A tyrosine, set among other aromatic rings and within reach of an arginine, marked one end of the binding site on the target, a bacterial Sel1 repeat family protein. The binder was a 75-residue minibinder that reached the site with an N-terminal loop and two helices. All structures here were computed, and every verdict on binding is a prediction drawn from the modeled interface, not a measurement.

Target sequence: METNAVLHRRAGKGDPDALFRLGYRLAFGRSRPKPTDWSQVIPLWRQAARRGHPRAQFYLGTCYDHGYGIQRSVRDAIGWYRRAARNGLPQAQYNLALCYRDGEGVRKNAKLARHWYSQAALTGDADAQRDLGYLLHEGIGGPRDLKMAARWYRAAAEQEDAKAQWNLALCFLHGDGVRRSSRTARLYLMRAAANGHKNAEHYLSET

Starting binder: MRYPFDLEGGAGYTLEENYQNFVNEMNDLASQLSFVVYLMKKPASEEEAKELKKLALEIIKKMKKAIEKFEKVLE

Backbone model:
Amino acid sequence: METNAVLHRRAGKGDPDALFRLGYRLAFGRSRPKPTDWSQVIPLWRQAARRGHPRAQFYLGTCYDHGYGIQRSVRDAIGWYRRAARNGLPQAQYNLALCYRDGEGVRKNAKLARHWYSQAALTGDADAQRDLGYLLHEGIGGPRDLKMAARWYRAAAEQEDAKAQWNLALCFLHGDGVRRSSRTARLYLMRAAANGHKNAEHYLSET
Amino acid sequence: MRYPFDLEGGAGYTLEENYQNFVNEMNDLASQLSFVVYLMKKPASEEEAKELKKLALEIIKKMKKAIEKFEKVLE
């Protein structure tokens, strides 16, 4: 781990990674000022974000999203999330998809939500895989496709996503995109319950 | 819910916050293990019995990892 002196020198030369990491230590380090002095953090991340640093873009977006050291603005958050998303950062791609799904900070757009869920899902993001599965299952933002819904649910379920395990179990109970199988459904219900899914727990308690 | 900061380890948390996070995680895992053990009393099949044992072992592994993580916070 670089010393603060080394990070300060690199940050003074405009190194985006050094700028990001210095802000990170000031915001979240064990020796950080308490409460966090966001007036020192925001300029560092803004400079790194302007220079194309994807995590800084995401972090600055998160600051706007929640009002950490800046007046809260979901619109401004989306601007930074979009930059980070285009740089391939799955967390930003997922957050952007949610903004389009809910119409927060932008006009609701189910097609764009499906697009950004798809990009995040392709990177292996389990929340995106589960949510894309849901959109495909319901025909939201594009054509309904039960077979692809079940495949995306399975990908998320293999990553221990309890909601995807539950949804995939329902697919097997109803034959949605898969051949109906109460046996296979029950195995996924047990996995979902073991991962804390309360509806799965309830179902298994009654059967 | 949108992703928050993707913090490394216990970054951004006080010792008390790390303690509370550990306690909450252990309570959740204990509840999950309790339910799996409840099902093990009357498994519907040999296949189910094997899966429940596997799931119980996975929860125990998560408990060990949570304990190890918190021990490092105390160091």

That tyrosine was the target's Tyr59, and the binder's Phe5 and Asp6 both lay against it. Nearby, the binder's Arg2 paired with the target's Asp65 and Glu104. The binder's helices covered a second patch, running from the target's Arg183 to Leu204. Each variant was built on the baseline, the best design up to that point, and compared with it. Edits always refer to the binder.

The variant p.Tyr3Gln + p.Met63Ile was less likely to bind, by the model, than the starting design. In the loop, Tyr3 had rested on the target's Gln91, Tyr94, Asp125 and Asp127 and hydrogen-bonded to both aspartates. Glutamine preserved those bonds but no longer packed against the acidic pair, which may have loosened the fit. Position 63, in helix 2, had no lasting target contact with either residue, although an effect within the binder could not be excluded. The baseline stood.

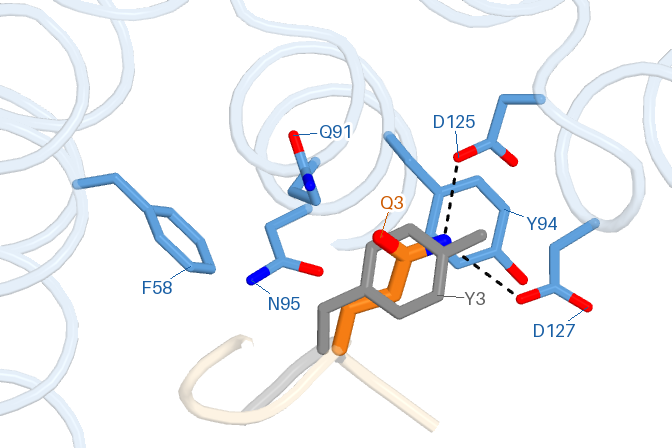
The edit p.Tyr3Gln near the target's Gln91, Tyr94, Asp125 and Asp127, with the old side chain in gray, the new one in orange and target residues in blue. Here and below, any dashes link polar atoms that lie close in one sampled model; the text counts only contacts that most of the models share.

With p.Tyr3Phe + p.Glu8Gln, the model judged binding far less likely. Phenylalanine still lay on the target's Gln91 and Tyr94 but, lacking a hydroxyl, could not hydrogen-bond to Asp125 or Asp127. Farther along the loop, Gln8 lost the backbone hydrogen bond that Glu8 had made to the target's Tyr24. The binder's Asp6 also gave up hydrogen bonds to the target's Arg55, Tyr59 and Gln91. The loop appeared to have come loose at several points, and neither edit was kept.

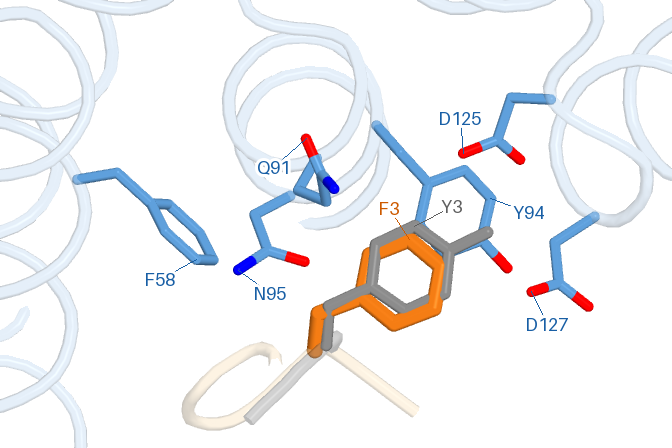
The edit p.Tyr3Phe beside the target's Gln91, Tyr94, Asp125 and Asp127.

The pair p.Leu7Met + p.Gln32Leu made binding much less likely, by the model. Leu7 had spanned the target's Tyr24 and Phe28, whereas methionine reached only Phe28. In helix 1, Gln32 had covered the target's Ala194, Asn195 and Gly196, but leucine held only Ala194, perhaps because a branched, nonpolar side chain suited this partly polar helix end poorly. Either loss could have mattered, and the baseline was unchanged.

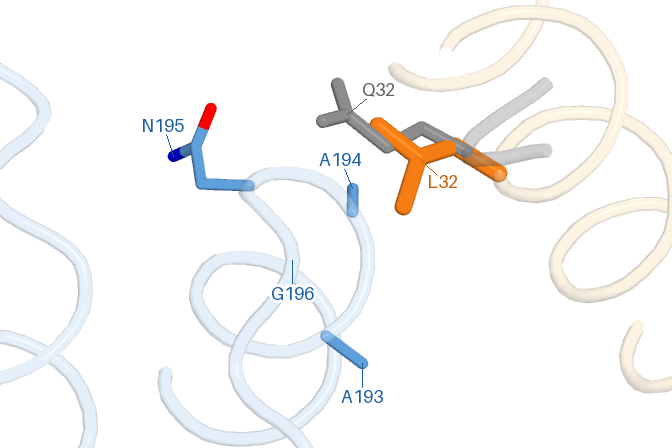
The edit p.Gln32Leu next to the target's Ala194, Asn195 and Gly196.

The variant p.Tyr3Lys + p.Gln32Arg was more likely to bind, by the model. Lysine laid its aliphatic stem along the target's Gln91, Tyr94 and Asn95, and formed salt bridges with Asp125 and Asp127 where tyrosine had offered neutral hydrogen bonds. Arg32 retained the contacts of Gln32, and the binder's Lys62 gained a salt bridge to the target's Glu160. A positive charge beside the aspartates was a plausible source of the gain, though the edits were not tested apart. Both entered the baseline.

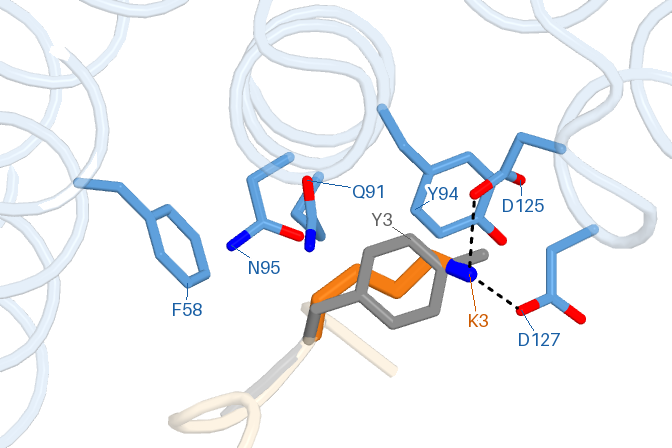
The edit p.Tyr3Lys with the target's Tyr94, Asn95, Asp125 and Asp127.

After p.Phe5Met + p.Glu8Asp, the design was about as likely to bind as the baseline, by the model. Phe5 had occupied a pocket lined by the target's Phe28, Trp38, Trp45, Tyr59, Thr62, Cys63 and Tyr68. Methionine, flexible and hydrophobic, reached all of these except Cys63. Asp8 lost the backbone bond to the target's Tyr24, while the binder's Gly12 gained one to the target's Arg32. The pocket apparently did not demand a ring, but the edits were not adopted.

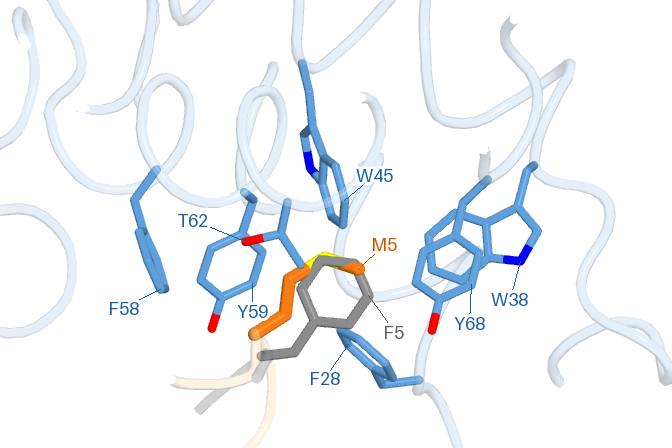
The edit p.Phe5Met among the target's Phe28, Trp38, Trp45, Tyr59 and Tyr68.

The model found p.Phe5Ile + p.Glu47Trp neither more nor less likely to bind. The shorter isoleucine lost touch with the target's Trp38, Trp45 and Cys63, and the neighboring Asp6 lost its salt bridge to the target's Arg55. In helix 2, Trp47 traded the salt bridge between Glu47 and the target's Arg183 for broad packing over Arg183, Arg186, Leu187 and Met190. Gains there may have offset losses in the loop, or both may have been small. The baseline remained.

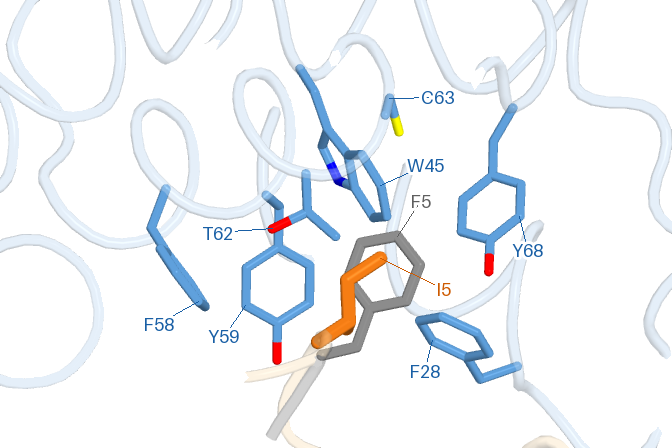
The edit p.Phe5Ile amid the target's Phe28, Trp45, Tyr59, Thr62 and Tyr68.

The edits p.Ala11Leu + p.Glu75Asp left the modeled likelihood of binding essentially unchanged. Ala11, in the loop, had only grazed the target's Tyr24 and Phe28, and leucine settled against Tyr24. At the C terminus, Glu75 had brushed the target's Arg30, while aspartate made no stable contact. Both positions seemed peripheral, and neither edit was carried forward.

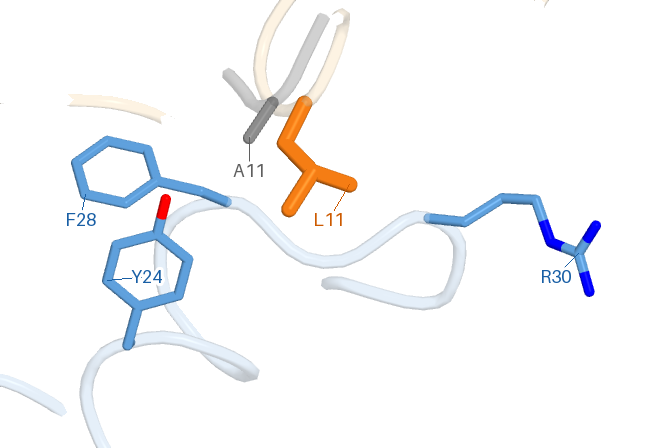
The edit p.Ala11Leu near the target's Tyr24, Phe28 and Arg30.

The combination p.Glu8Gln + p.Leu55Tyr was less likely to bind, by the model. Gln8 again lacked the backbone bond to the target's Tyr24. In helix 2, Tyr55 touched the same target residues as Leu55, namely Met190, Arg191 and Ala194. Around it, however, the binder's Glu51 lifted off the target's Leu187 and Met190, and the binder's Arg32 off Ala194. The larger ring may have crowded a closely fitted patch. Leucine and glutamate stayed.

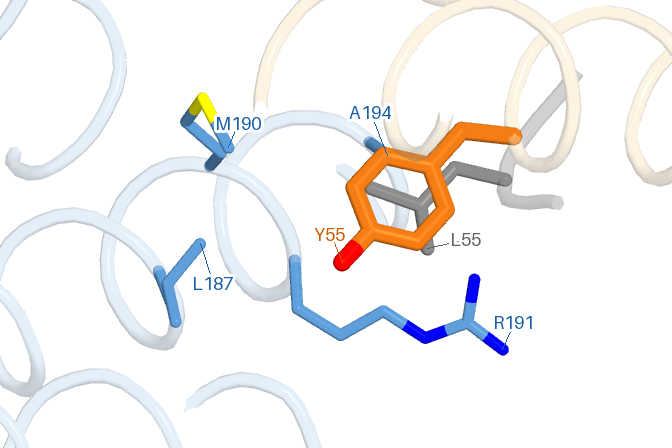
The edit p.Leu55Tyr against the target's Leu187, Met190, Arg191 and Ala194.

For p.Ala11Ile + p.Glu47Gln, the model rated binding less likely. Ile11 made no lasting target contact. Gln47 reduced the salt bridge with the target's Arg183 to a hydrogen bond and no longer packed on Leu187. Since the tryptophan variant had lost that bridge without an overall cost, the problem may have been giving up charge with no added packing. A β-branched residue at position 11 might also have constrained the loop. The variant was set aside.

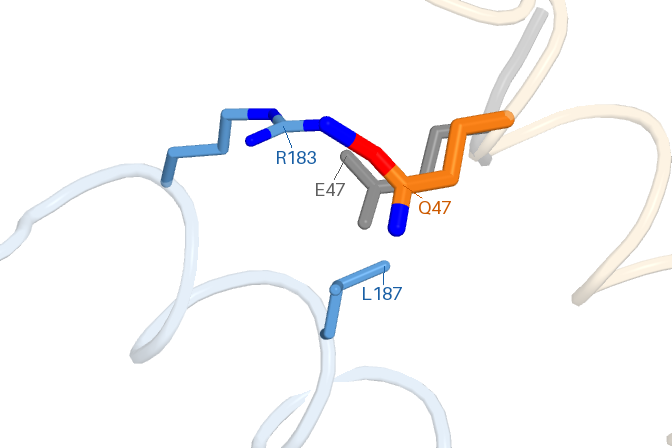
The edit p.Glu47Gln beside the target's Arg183 and Leu187.

By the model, p.Leu7Gly + p.Leu39Asn was far less likely to bind. Glycine removed the side chain that had covered the target's Tyr24 and Phe28, and probably made the loop more flexible. In helix 1, Leu39 had packed on the target's Leu204, whereas the polar asparagine lay against Met190 instead. Hydrophobic contact was thus lost at both ends of the site, and the baseline kept its leucines.

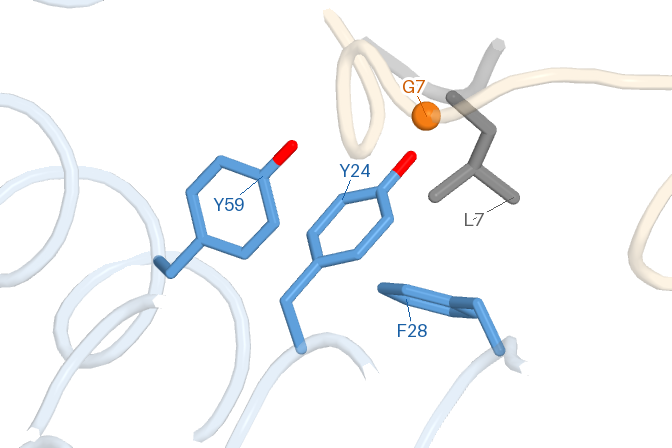
The edit p.Leu7Gly near the target's Tyr24, Phe28 and Tyr59.

Binding became much less likely, by the model, with p.Phe5Ser + p.Gly12Leu. Serine hydrogen-bonded to the target's Thr62 and touched Phe58 and Tyr59, but left most of the aromatic pocket empty. Leu12, like the glycine before it, only skimmed the target. The binder's Asp6 lost its salt bridge to the target's Arg55, and Leu7 slipped off Tyr24. The vacant pocket was the likelier cause, although losing a glycine could also have distorted the loop. Neither edit survived.

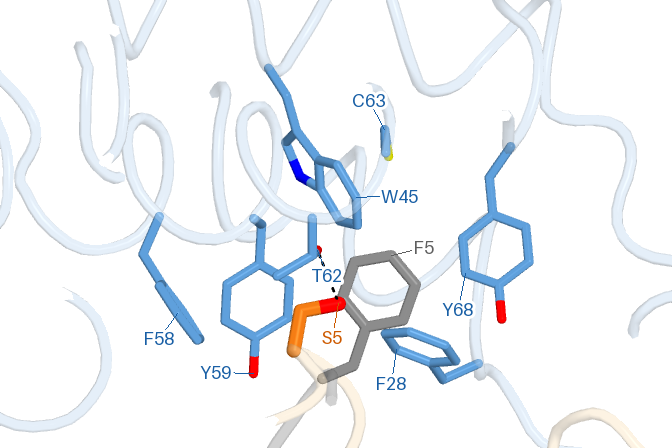
The edit p.Phe5Ser among the target's Phe28, Trp45, Phe58, Tyr59 and Thr62.

The variant p.Phe5Trp + p.Glu47Trp was, by the model, roughly as likely to bind as the baseline. Trp5 retained the full set of pocket contacts made by phenylalanine, and Trp47 again exchanged a salt bridge for packing along the target's Arg183, Arg186, Leu187 and Met190. Some packing by the binder's Lys3, Glu48 and Glu51 was lost. The pocket seemed to accommodate a larger ring without rewarding it, so the baseline held.

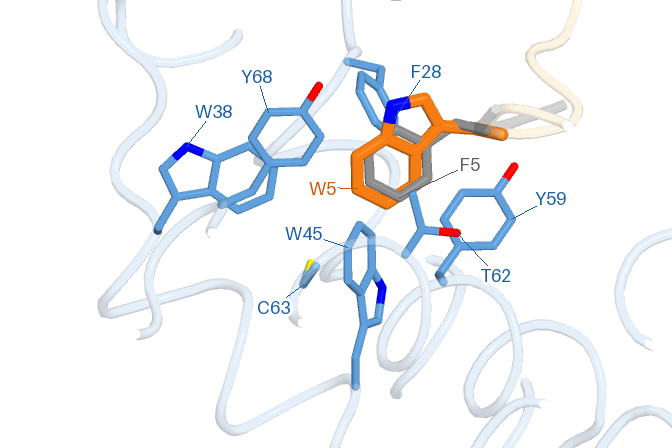
The edit p.Phe5Trp with the target's Phe28, Trp38, Trp45, Tyr59 and Tyr68.

The edits p.Asn18Gln + p.Glu58Gln made binding more likely, by the model. Position 18, in helix 1, had no stable target contact before or after. In helix 2, Glu58 had sat near the target's Glu160, and the neutral glutamine removed that pairing of like charges without forming a contact of its own. Relief of repulsion was a reasonable explanation, though a contribution from Gln18 remained possible. Both edits joined the baseline.

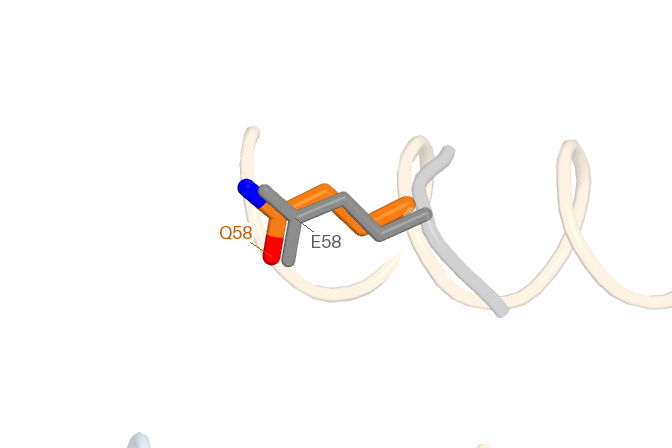
The edit p.Glu58Gln, with no target residue near enough to be drawn.

With p.Lys3Thr + p.Phe5Arg, the design was less likely to bind, by the model. Thr3 lost the salt bridges to the target's Asp125 and Asp127 and only brushed Tyr94 and Leu98. The pose shifted, and Arg5, rather than entering the aromatic pocket, took over those bridges and the backbone bond to the target's Asn95. The binder's Asp6 lost its salt bridge to the target's Arg55. The acidic pair had again acquired a positive partner, apparently at the expense of the pocket, and the edits were discarded.

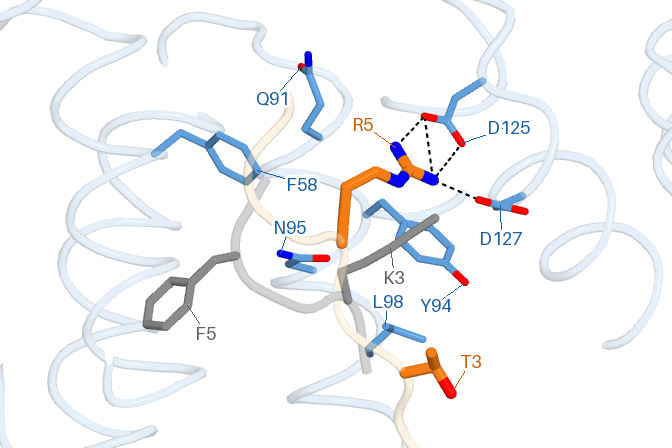
The edits p.Lys3Thr + p.Phe5Arg near the target's Tyr94, Asn95, Asp125 and Asp127, with the old binder laid onto the new pose.

The model judged p.Ala11Ile + p.Phe35Asn far less likely to bind. Ile11 stayed at the margin of the interface, as alanine had. In helix 1, Phe35 had packed on the target's Ala193, Glu201 and Leu204, and asparagine replaced all this with a hydrogen bond to Glu201. The binder's Lys62 also lost its hydrogen bond to the target's Asn195. The missing ring probably explained much of the drop, although Ile11 had appeared in an earlier unfavorable variant too. The baseline was retained.

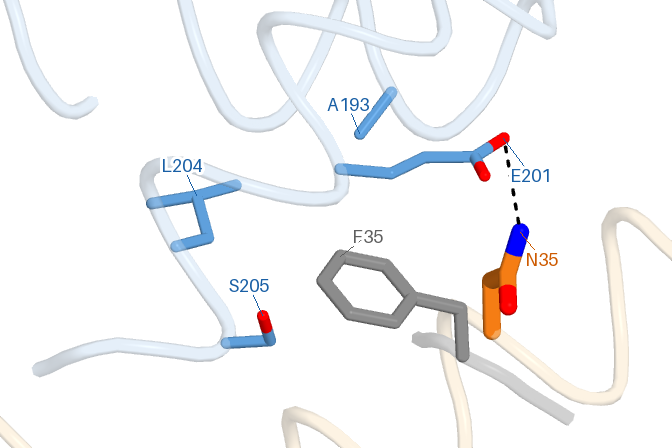
The edit p.Phe35Asn beside the target's Ala193, Glu201 and Leu204.

The best design overall carried p.Tyr3Lys + p.Asn18Gln + p.Gln32Arg + p.Glu58Gln. By the model, it was far more likely to bind than the starting design, and its interface was predicted with confidence.

Final binder: MRKPFDLEGGAGYTLEEQYQNFVNEMNDLASRLSFVVYLMKKPASEEEAKELKKLALQIIKKMKKAIEKFEKVLE

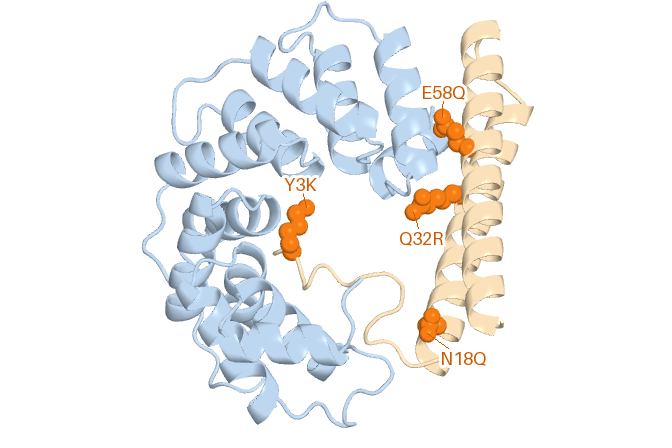
The final complex, with the target in pale blue, the binder in pale orange and the side chains that differ from the start as orange spheres.

Because the edits came in pairs, the preferences of this target remained inferences. In the binder's loop, the predictions favored a positive side chain at position 3, facing the target's Asp125 and Asp127, and a sizeable hydrophobic one at position 5, where methionine, isoleucine and tryptophan were tolerated in place of phenylalanine. They favored leucine at position 7, across the target's Tyr24 and Phe28. The binder's Arg2 and Asp6 supplied complementary charges but were never varied.

On the binder's helices, the predictions favored a long polar or basic residue at position 32, and hydrophobic packing from Phe35, Leu39 and Leu55 on the target's surface between Met190 and Leu204. They favored glutamate or broad aromatic packing at position 47, near the target's Arg183, and a neutral residue at position 58, near its Glu160. They weighed against leaving the target's aspartates without a polar partner, adding bulk at position 55, and putting small or polar residues in place of the hydrophobic anchors at positions 5, 7, 35 and 39.